# A nanobody on the face of a bacterial four helix bundle protein

The surface our nanobody covered was mostly helical, one side of a bacterial four helix bundle protein. It offered aromatic and aliphatic side chains, with charged and polar groups around them.

Target sequence: MQEERRSISSYRDLVVWNAAVDLAVNCYDITTRFPAHELYGMTSQIRRSSTSIAANIAEGHGRESTGAFIQFLRIAQGSLKELETHMVISGRVGLIGQQEMDDILMKASHIGKMLRSMTRSLQRRTS

Starting nanobody: DVQLQASGGGSVQAGGSLRLSCVASQNVSSFPFTGWYRQVPGSQRERVALILAGFTSYAGSVEGRFTISRDNAKNSIYLQMNNLKPEDSAVYYCRAFLRRSYWGQGTQVTVSS

The two are predicted to dock like this:
């Protein structure tokens, strides 16, 4: 009971988790303008990778061990890199404008810094 | 097309409560995300509460006071607002996403001191 409450409350308090949620919403908005033929292509990949960032942070935070938490943060970092790659490609093929791409990449960069900082902090603790 | 109908706004004294409702014309369980946003004149619409992939997220200013919920049987999304403050005064919009974003028409919340 207490561990379940602490897990749920704690990840919602995480700045990085809330930032990842906001990024995912932005990605849904940006991909709304993509052509219909991208629905199962770039649109799907961007929405999936962006939501995976938040989902993996929450899943890792819910685990009982620090080692498991770190593993999920690394998975979240992988999803973040996938999203960044999709954004760059989307910009180069003309699906999004330069400013839209740069805005998402900036938000992704901030999340990446927070994930790395969190991972390093957890590793130093080595419980 | 998805149609969203928001209701439940009104005037209340600080410390009071309101419950906003948003009825969707389609099954709300199929939406990747749903939420509540608010806007004060001259500002951008800001996220208040969101359900995304089964997780709930709240703006820091409302955490612990507001609760978003969903009733799939009634195709409805709710925002329970407790301990209201004058700075919560705004037009509240429900939002749902199904291939694109759909917005309710807004409902005014006014909190007086």
């Amino acid at each position: 009971m207490q561990e379940e409450r602490r897990s749920i409350s704690s990840y919602r308090d995480l700045v990085v988790w809330n930032a990842a949620v906001d990024l995912a919403v932005n990605c849904y908005d940006i991909t709304t303008r993509f052509p219909a033929h991208e629905l199962y292509g770039m649109t799907s990949q961007i929405r999936r990778s962006s939501t995976s960032i938040a989902a993996n942070i929450a899943e890792g935070h819910g685990r009982e061990s620090t080692g498991a938490f770190i593993q999920f943060l690394r998975i979240a970092q992988g999803s973040l890199k996938e999203l960044e790659t999709h954004m760059v490609i989307s910009g180069r093929v003309g699906l999004i404008g330069q400013q839209e791409m740069d805005d998402i990449l900036m938000k992704a960069s901030h999340i990446g810094k927070m994930l790395r900082s969190m991972t390093r902090s957890l590793q130093r603790r080595t419980s | 097309d998805v149609q969203l109908q928001a209701s439940g706004g009104g005037s209340v004294q600080a410390g009071g409560s309101l419950r906003l409702s948003c009825v969707a014309s389609q099954n709300v369980s199929s939406f990747p995300f749903t939420g509540w946003y608010r806007q004060v004149p001259g500002s951008q619409r800001e996220r208040v509460a969101l359900i995304l992939a089964g997780f709930t997220s709240y703006a820091g200013s409302v955490e612990g006071r507001f609760t978003i919920s969903r009733d799939n049987a009634k195709n409805s999304i709710y925002l329970q607002m407790n301990n209201l403050k004058p700075e919560d005064s705004a037009v509240y919009y429900c939002r749902a996403f199904l291939r694109r974003s759909y917005w309710g028409q807004g409902t005014q919340v006014t909190v007086s001191s």

Numbering runs sequentially along each chain, not by an antibody scheme. Every structure and outcome here was predicted by computer, and none was tested experimentally.

At the start, the binder's CDR1 and CDR3 met the target's Y28, while CDR2 lay against the target's W17. The binder's R47 and R95 formed salt bridges with the target's D22 and D29, respectively. Each round applied swaps to the best design up to that point, the parent sequence.

## Round 1: F97→L

It seemed that F97→L was unfavorable to predicted binding. In CDR3, F97 had rested against the target's Y28 and R47; with leucine, the binder could not be placed reliably. Leucine is hydrophobic too, so the flat ring probably mattered. The parent stayed.

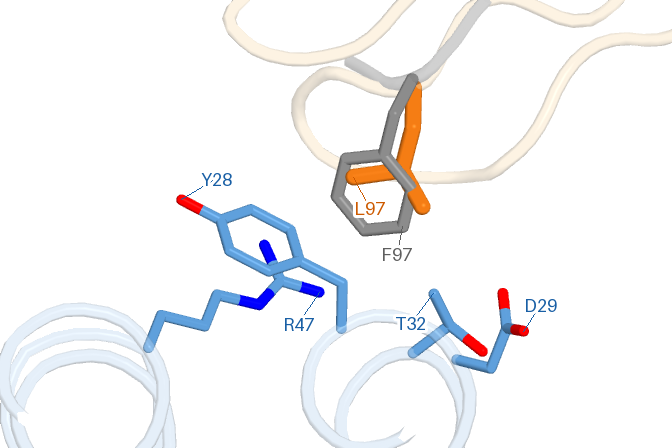
F97→L near the target's Y28, D29, T32 and R47, with the old side chain gray, the new one orange and target residues blue. These views use one predicted model apiece and draw its polar contacts as dashes; the discussion ignores those that don't recur across predictions.

## Round 2: F33→L and L52→P

Once F33→L and L52→P were adopted, the modelled binder held the target more loosely. F33 in CDR1 had covered the target's V25 and Y28, and L52 in CDR2 had met its T51. The variant's position was uncertain. Losing a ring or constraining the backbone with proline could each explain this, and neither swap was kept.

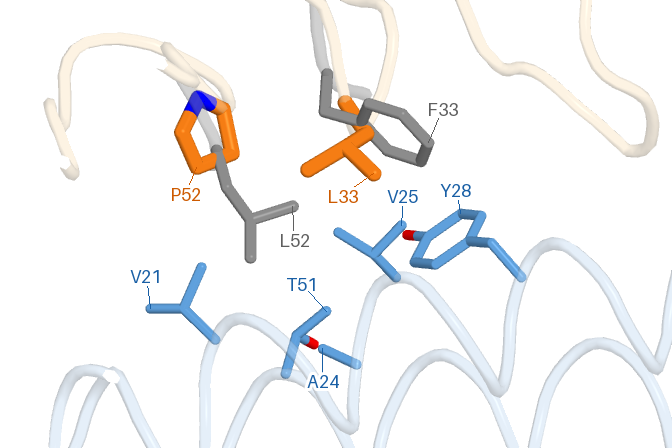
F33→L and L52→P, laid onto the earlier pose, near the target's V25, Y28 and T51.

## Round 3: F33→V

My read on the prediction for F33→V was a probable loss in affinity. No dependable complex emerged, and we kept the parent. Valine was likely too short to span the target's V25 and Y28 as the ring had.

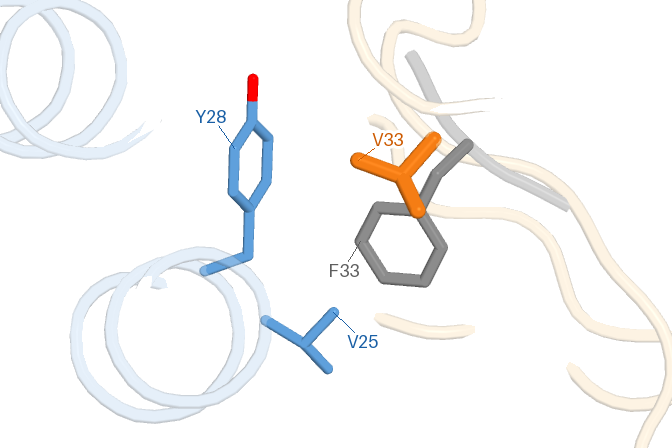
F33→V beside the target's V25 and Y28.

## Round 4: L50→V

For L50→V, the predicted outcome was a loss of affinity. This CDR2 leucine had only grazed the target's V21 and V25, yet the discarded variant had no trustworthy pose. Such light contact hardly explains that; perhaps leucine supported the neighboring binder side chains.

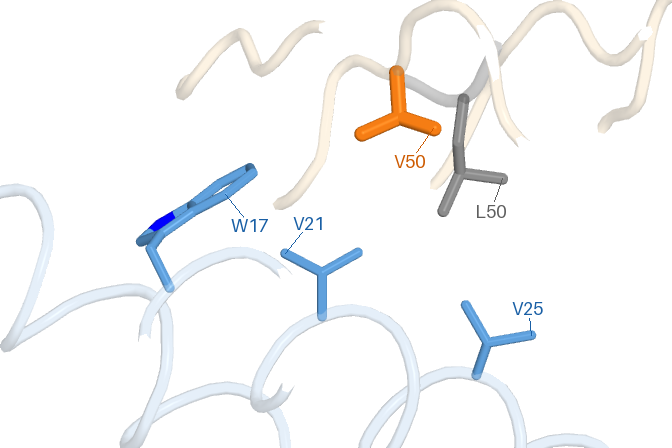
L50→V near the target's W17, V21 and V25.

## Round 5: P32→V and A53→S

P32→V and A53→S together appeared favorable to predicted binding, and both entered the parent sequence. In CDR1, valine met the target's Y28 just as proline had. Position 53 in CDR2 made no lasting contact either way, and the binder's F55 lost touch with the target's A55. The contacts did not explain the gain, and neither swap could claim it alone.

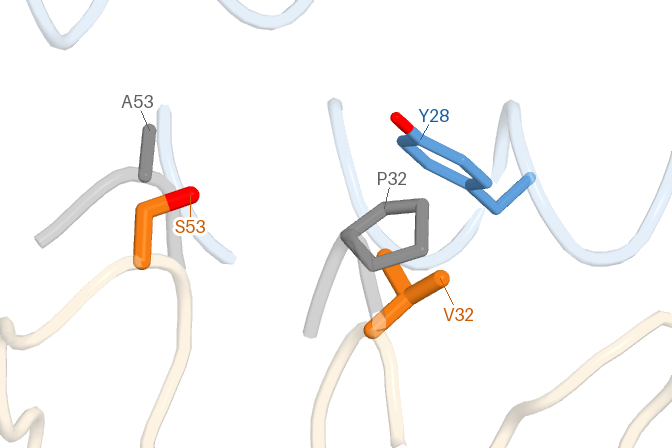
P32→V and A53→S, shown with the target's Y28.

## Round 6: L52→F

With L52→F adopted, the binder was predicted to bind more tightly. By now, leucine only brushed the target's V21. Phenylalanine reached the target's A24, V25, Y28 and T51, suggesting that the larger ring filled unused hydrophobic space. The binder's S101 also gained a hydrogen bond to the target's D29. We carried F52 forward.

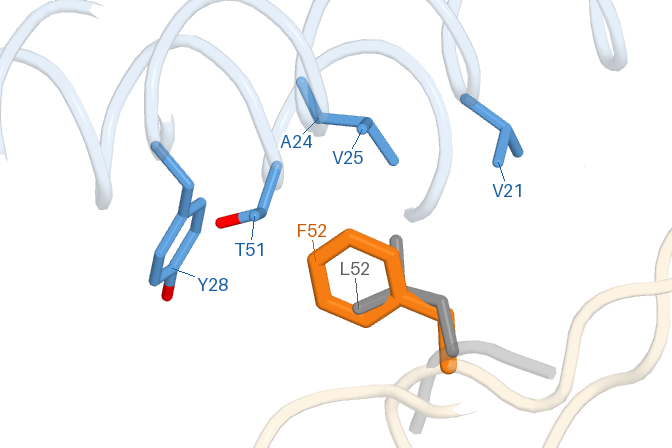
L52→F among the target's V21, A24, V25, Y28 and T51.

## Round 7: F33→I, F55→E and R95→K

I read F33→I, F55→E and R95→K as a large loss in predicted affinity. F33 had lain on the target's V25 and Y28, F55 in CDR2 on its W17 and V21, and R95 in CDR3 had paired with its D29. No credible pose remained. Removing rings and putting a charge against hydrophobic surface were both plausible causes. All three swaps were dropped.

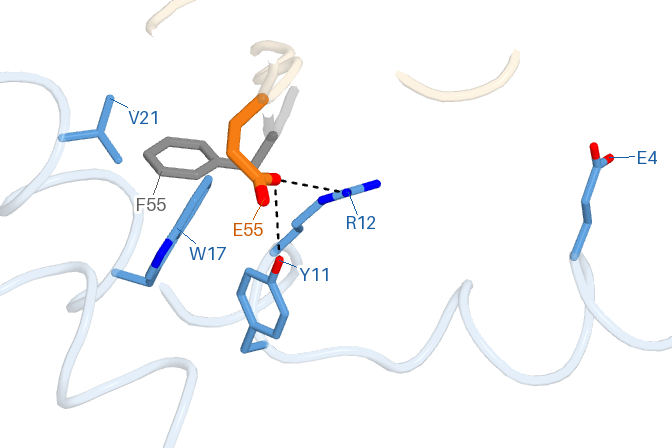
F55→E near the target's Y11, R12, W17 and V21.

## Round 8: T56→I

For T56→I, the prediction was a gain of affinity, making this the new parent sequence. Both side chains at this CDR2 position merely skimmed the target's W17. Isoleucine keeps threonine's branching and replaces its hydroxyl with hydrocarbon, but the contacts offered no clear reason for the improvement.

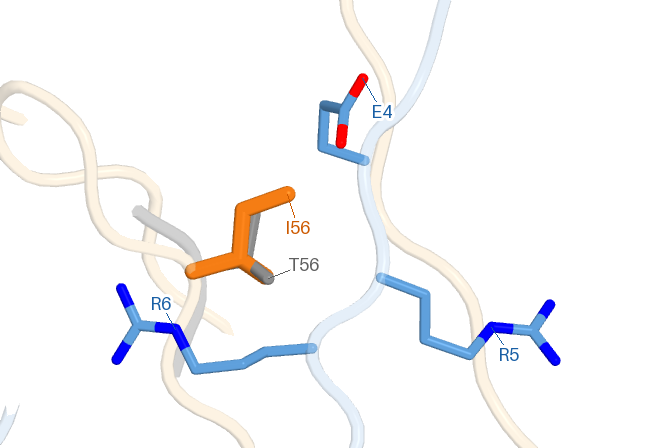
T56→I near the target's E4, R5 and R6.

## Round 9: S57→A

S57→A seemed inconsequential for predicted binding, so the parent stood. Alanine kept this CDR2 position against the target's W17 but gave up serine's hydrogen bond to the target's N18. That bond was apparently worth little, perhaps because water could serve equally well.

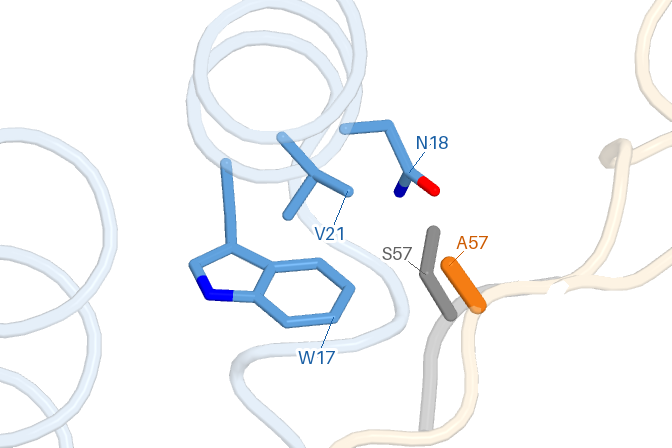
S57→A beside the target's W17, N18 and V21.

## Round 10: F55→V, S57→A and Y58→F

Once F55→V, S57→A and Y58→F were in place, modelled binding tightened, and all three CDR2 swaps joined the parent sequence. V55 kept the contact with the target's W17 and added its R12. A57 again gave up the bond to the target's N18, while F58 brushed N18 as tyrosine had, and now R6 too.

Elsewhere, the binder's R100 gained the target's T32, and F52 lost the target's A24. Since S57→A alone had been neutral, the benefit probably came from the other swaps or the combination.

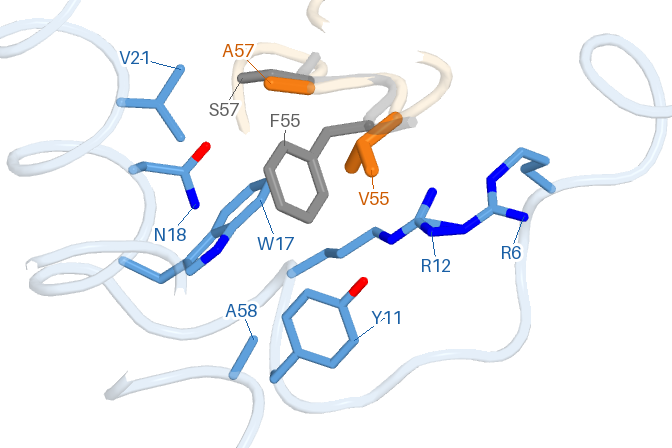
F55→V and S57→A near the target's R12, W17, N18 and V21.

## Round 11: I56→P and F97→E

My reading of I56→P with F97→E was a steep drop in predicted affinity. The parent's I56 backbone had hydrogen-bonded to the target's R12, and F97 had leaned on its Y28. The variant found no reliable placement and was set aside. Proline restricts the backbone and glutamate replaces a ring with a charge, so either could have been responsible.

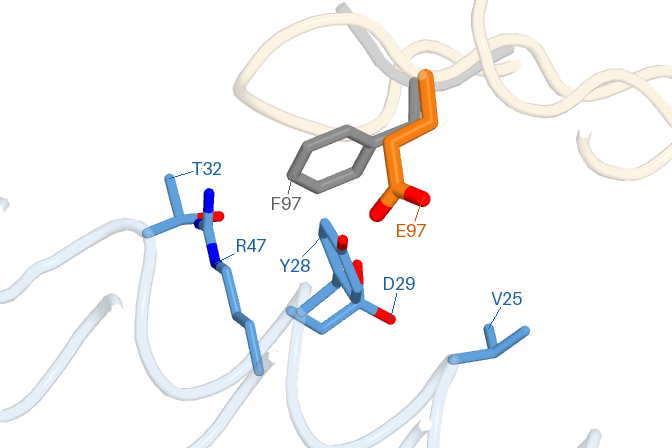
F97→E, laid onto the earlier pose, near the target's Y28, D29, T32 and R47.

## Round 12: F58→M, R95→P and S101→Y

For F58→M, R95→P and S101→Y, the predicted outcome was a large loss of affinity. F58 had only grazed the target's R6 and N18, whereas R95 and S101 in CDR3 had both engaged its D29. The variant's pose was unresolved. Proline may have distorted the loop, or tyrosine crowded it. The parent remained.

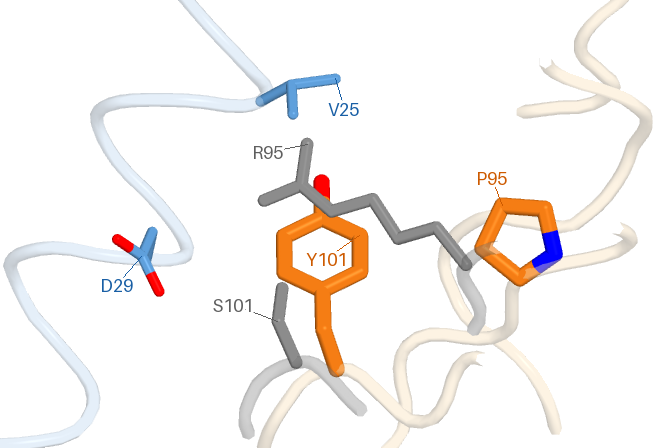
S101→Y and R95→P near the target's V25 and D29.

## Round 13: F58→T

F58→T appeared to make no real difference to predicted binding and was not kept. Threonine still brushed the target's N18 but no longer its R6, and the binder's F52 regained the target's A24. A ring at this peripheral position seemed dispensable.

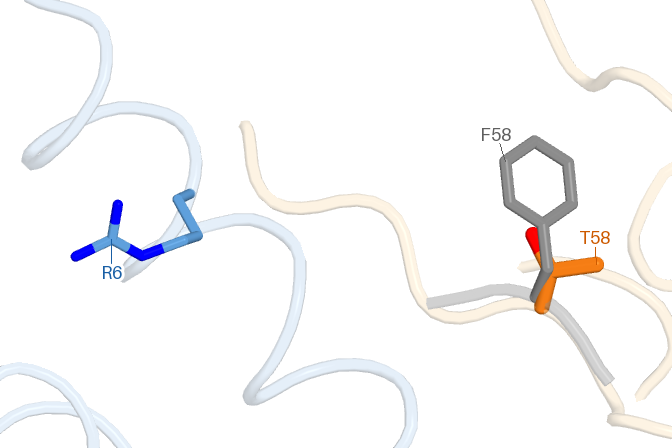
F58→T near the target's R6.

## Round 14: F97→I

With F97→I adopted, the binder was expected to bind far more loosely. The ring that had met the target's Y28 was gone, and the complex could not be modelled with confidence. As with leucine, hydrophobicity alone seemed insufficient. F97 stayed.

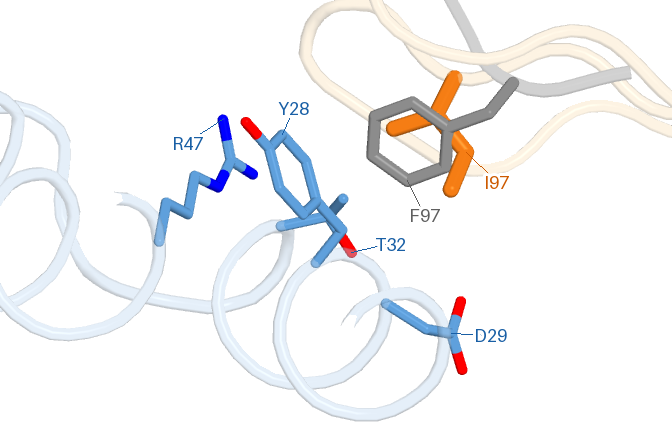
F97→I near the target's Y28, D29, T32 and R47.

## Round 15: F33→D, F97→Y and R99→K

My read on F33→D, F97→Y and R99→K was a large predicted loss in affinity. Both phenylalanines had contacted the target's Y28, F33 also its V25, while R99 in CDR3 had skimmed its T32. No convincing pose survived, and the parent stood. Aspartate on hydrophobic surface was my main suspect, so this round could not judge tyrosine at 97.

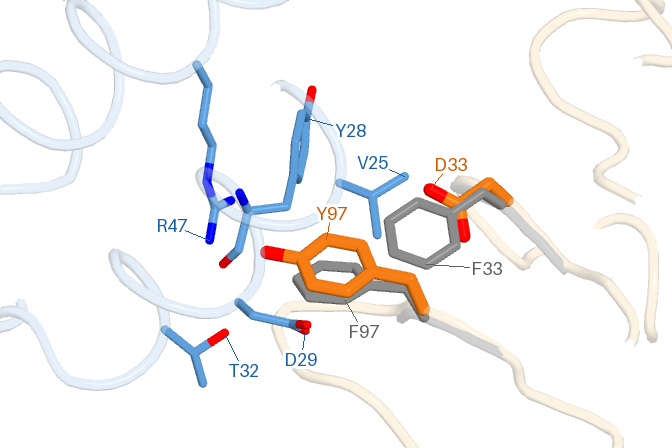
F97→Y and F33→D, laid onto the earlier pose, near the target's V25, Y28 and T32.

## Round 16: F58→E and R95→L

For F58→E with R95→L, the prediction was essentially unchanged affinity. E58 still grazed the target's N18. L95 gave up the salt bridge to the target's D29 and found no stable partner, while the binder's E63 no longer sat near the target's like-charged D13. Either the bridge mattered little or relief of that repulsion offset its loss. Neither swap was retained.

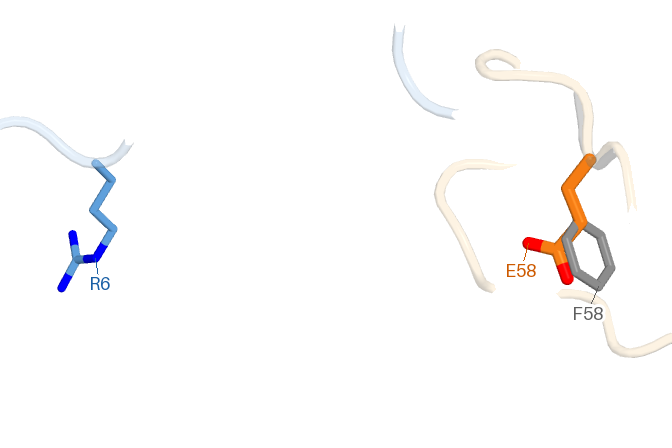
F58→E near the target's R6.

## Round 17: V32→R

V32→R seemed immaterial to predicted binding, and V32 stayed. Arginine met the target's Y28 as valine had, plausibly through the hydrocarbon portion of its long side chain.

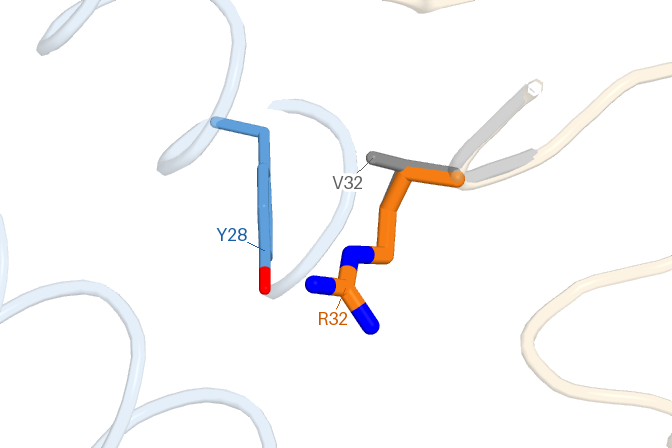
V32→R beside the target's Y28.

## The resulting design

The best design overall came from round 10 and carried P32→V, L52→F, A53→S, F55→V, T56→I, S57→A and Y58→F. Its interface was modelled confidently, and its predicted binding was far better than at the start.

Final nanobody: DVQLQASGGGSVQAGGSLRLSCVASQNVSSFVFTGWYRQVPGSQRERVALIFSGVIAFAGSVEGRFTISRDNAKNSIYLQMNNLKPEDSAVYYCRAFLRRSYWGQGTQVTVSS

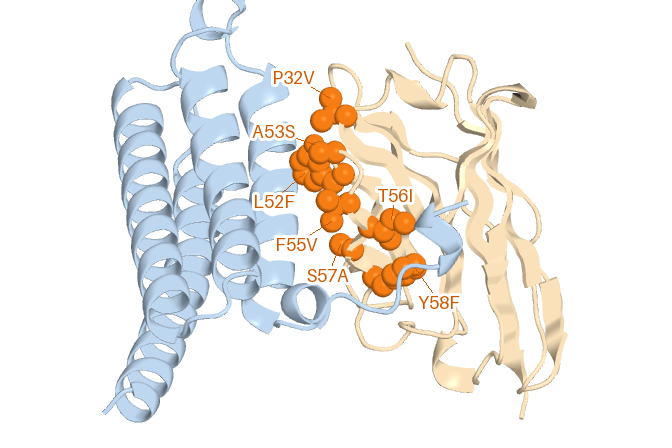
The whole final complex, with the target pale blue, the binder pale orange and side chains that differ from the start as orange spheres.

## What this target wants from a binder

Above all, the predictions favored aromatic rings around the target's V25 and Y28, supplied by the binder's F33, F52 and F97. They also favored keeping leucine at binder position 50. Near the target's R12 and W17, the preferred CDR2 combination was nonpolar: V55, I56 and A57, with a backbone hydrogen bond from position 56 to R12.

The polar contacts were less clearly needed. The binder's R47 paired with the target's N18 and D22 but was never varied. R95 and S101 engaged the target's D29, though leucine at 95 was tolerated alongside E58. Binder positions 32 and 58 accepted quite different side chains.

The predictions argued most clearly against replacing F33 or F97 with aliphatic residues, or shortening L50. Acidic residues at binder positions 33, 55 or 97 and prolines at 52, 56 or 95 also looked risky, although those were only ever tried together with other swaps.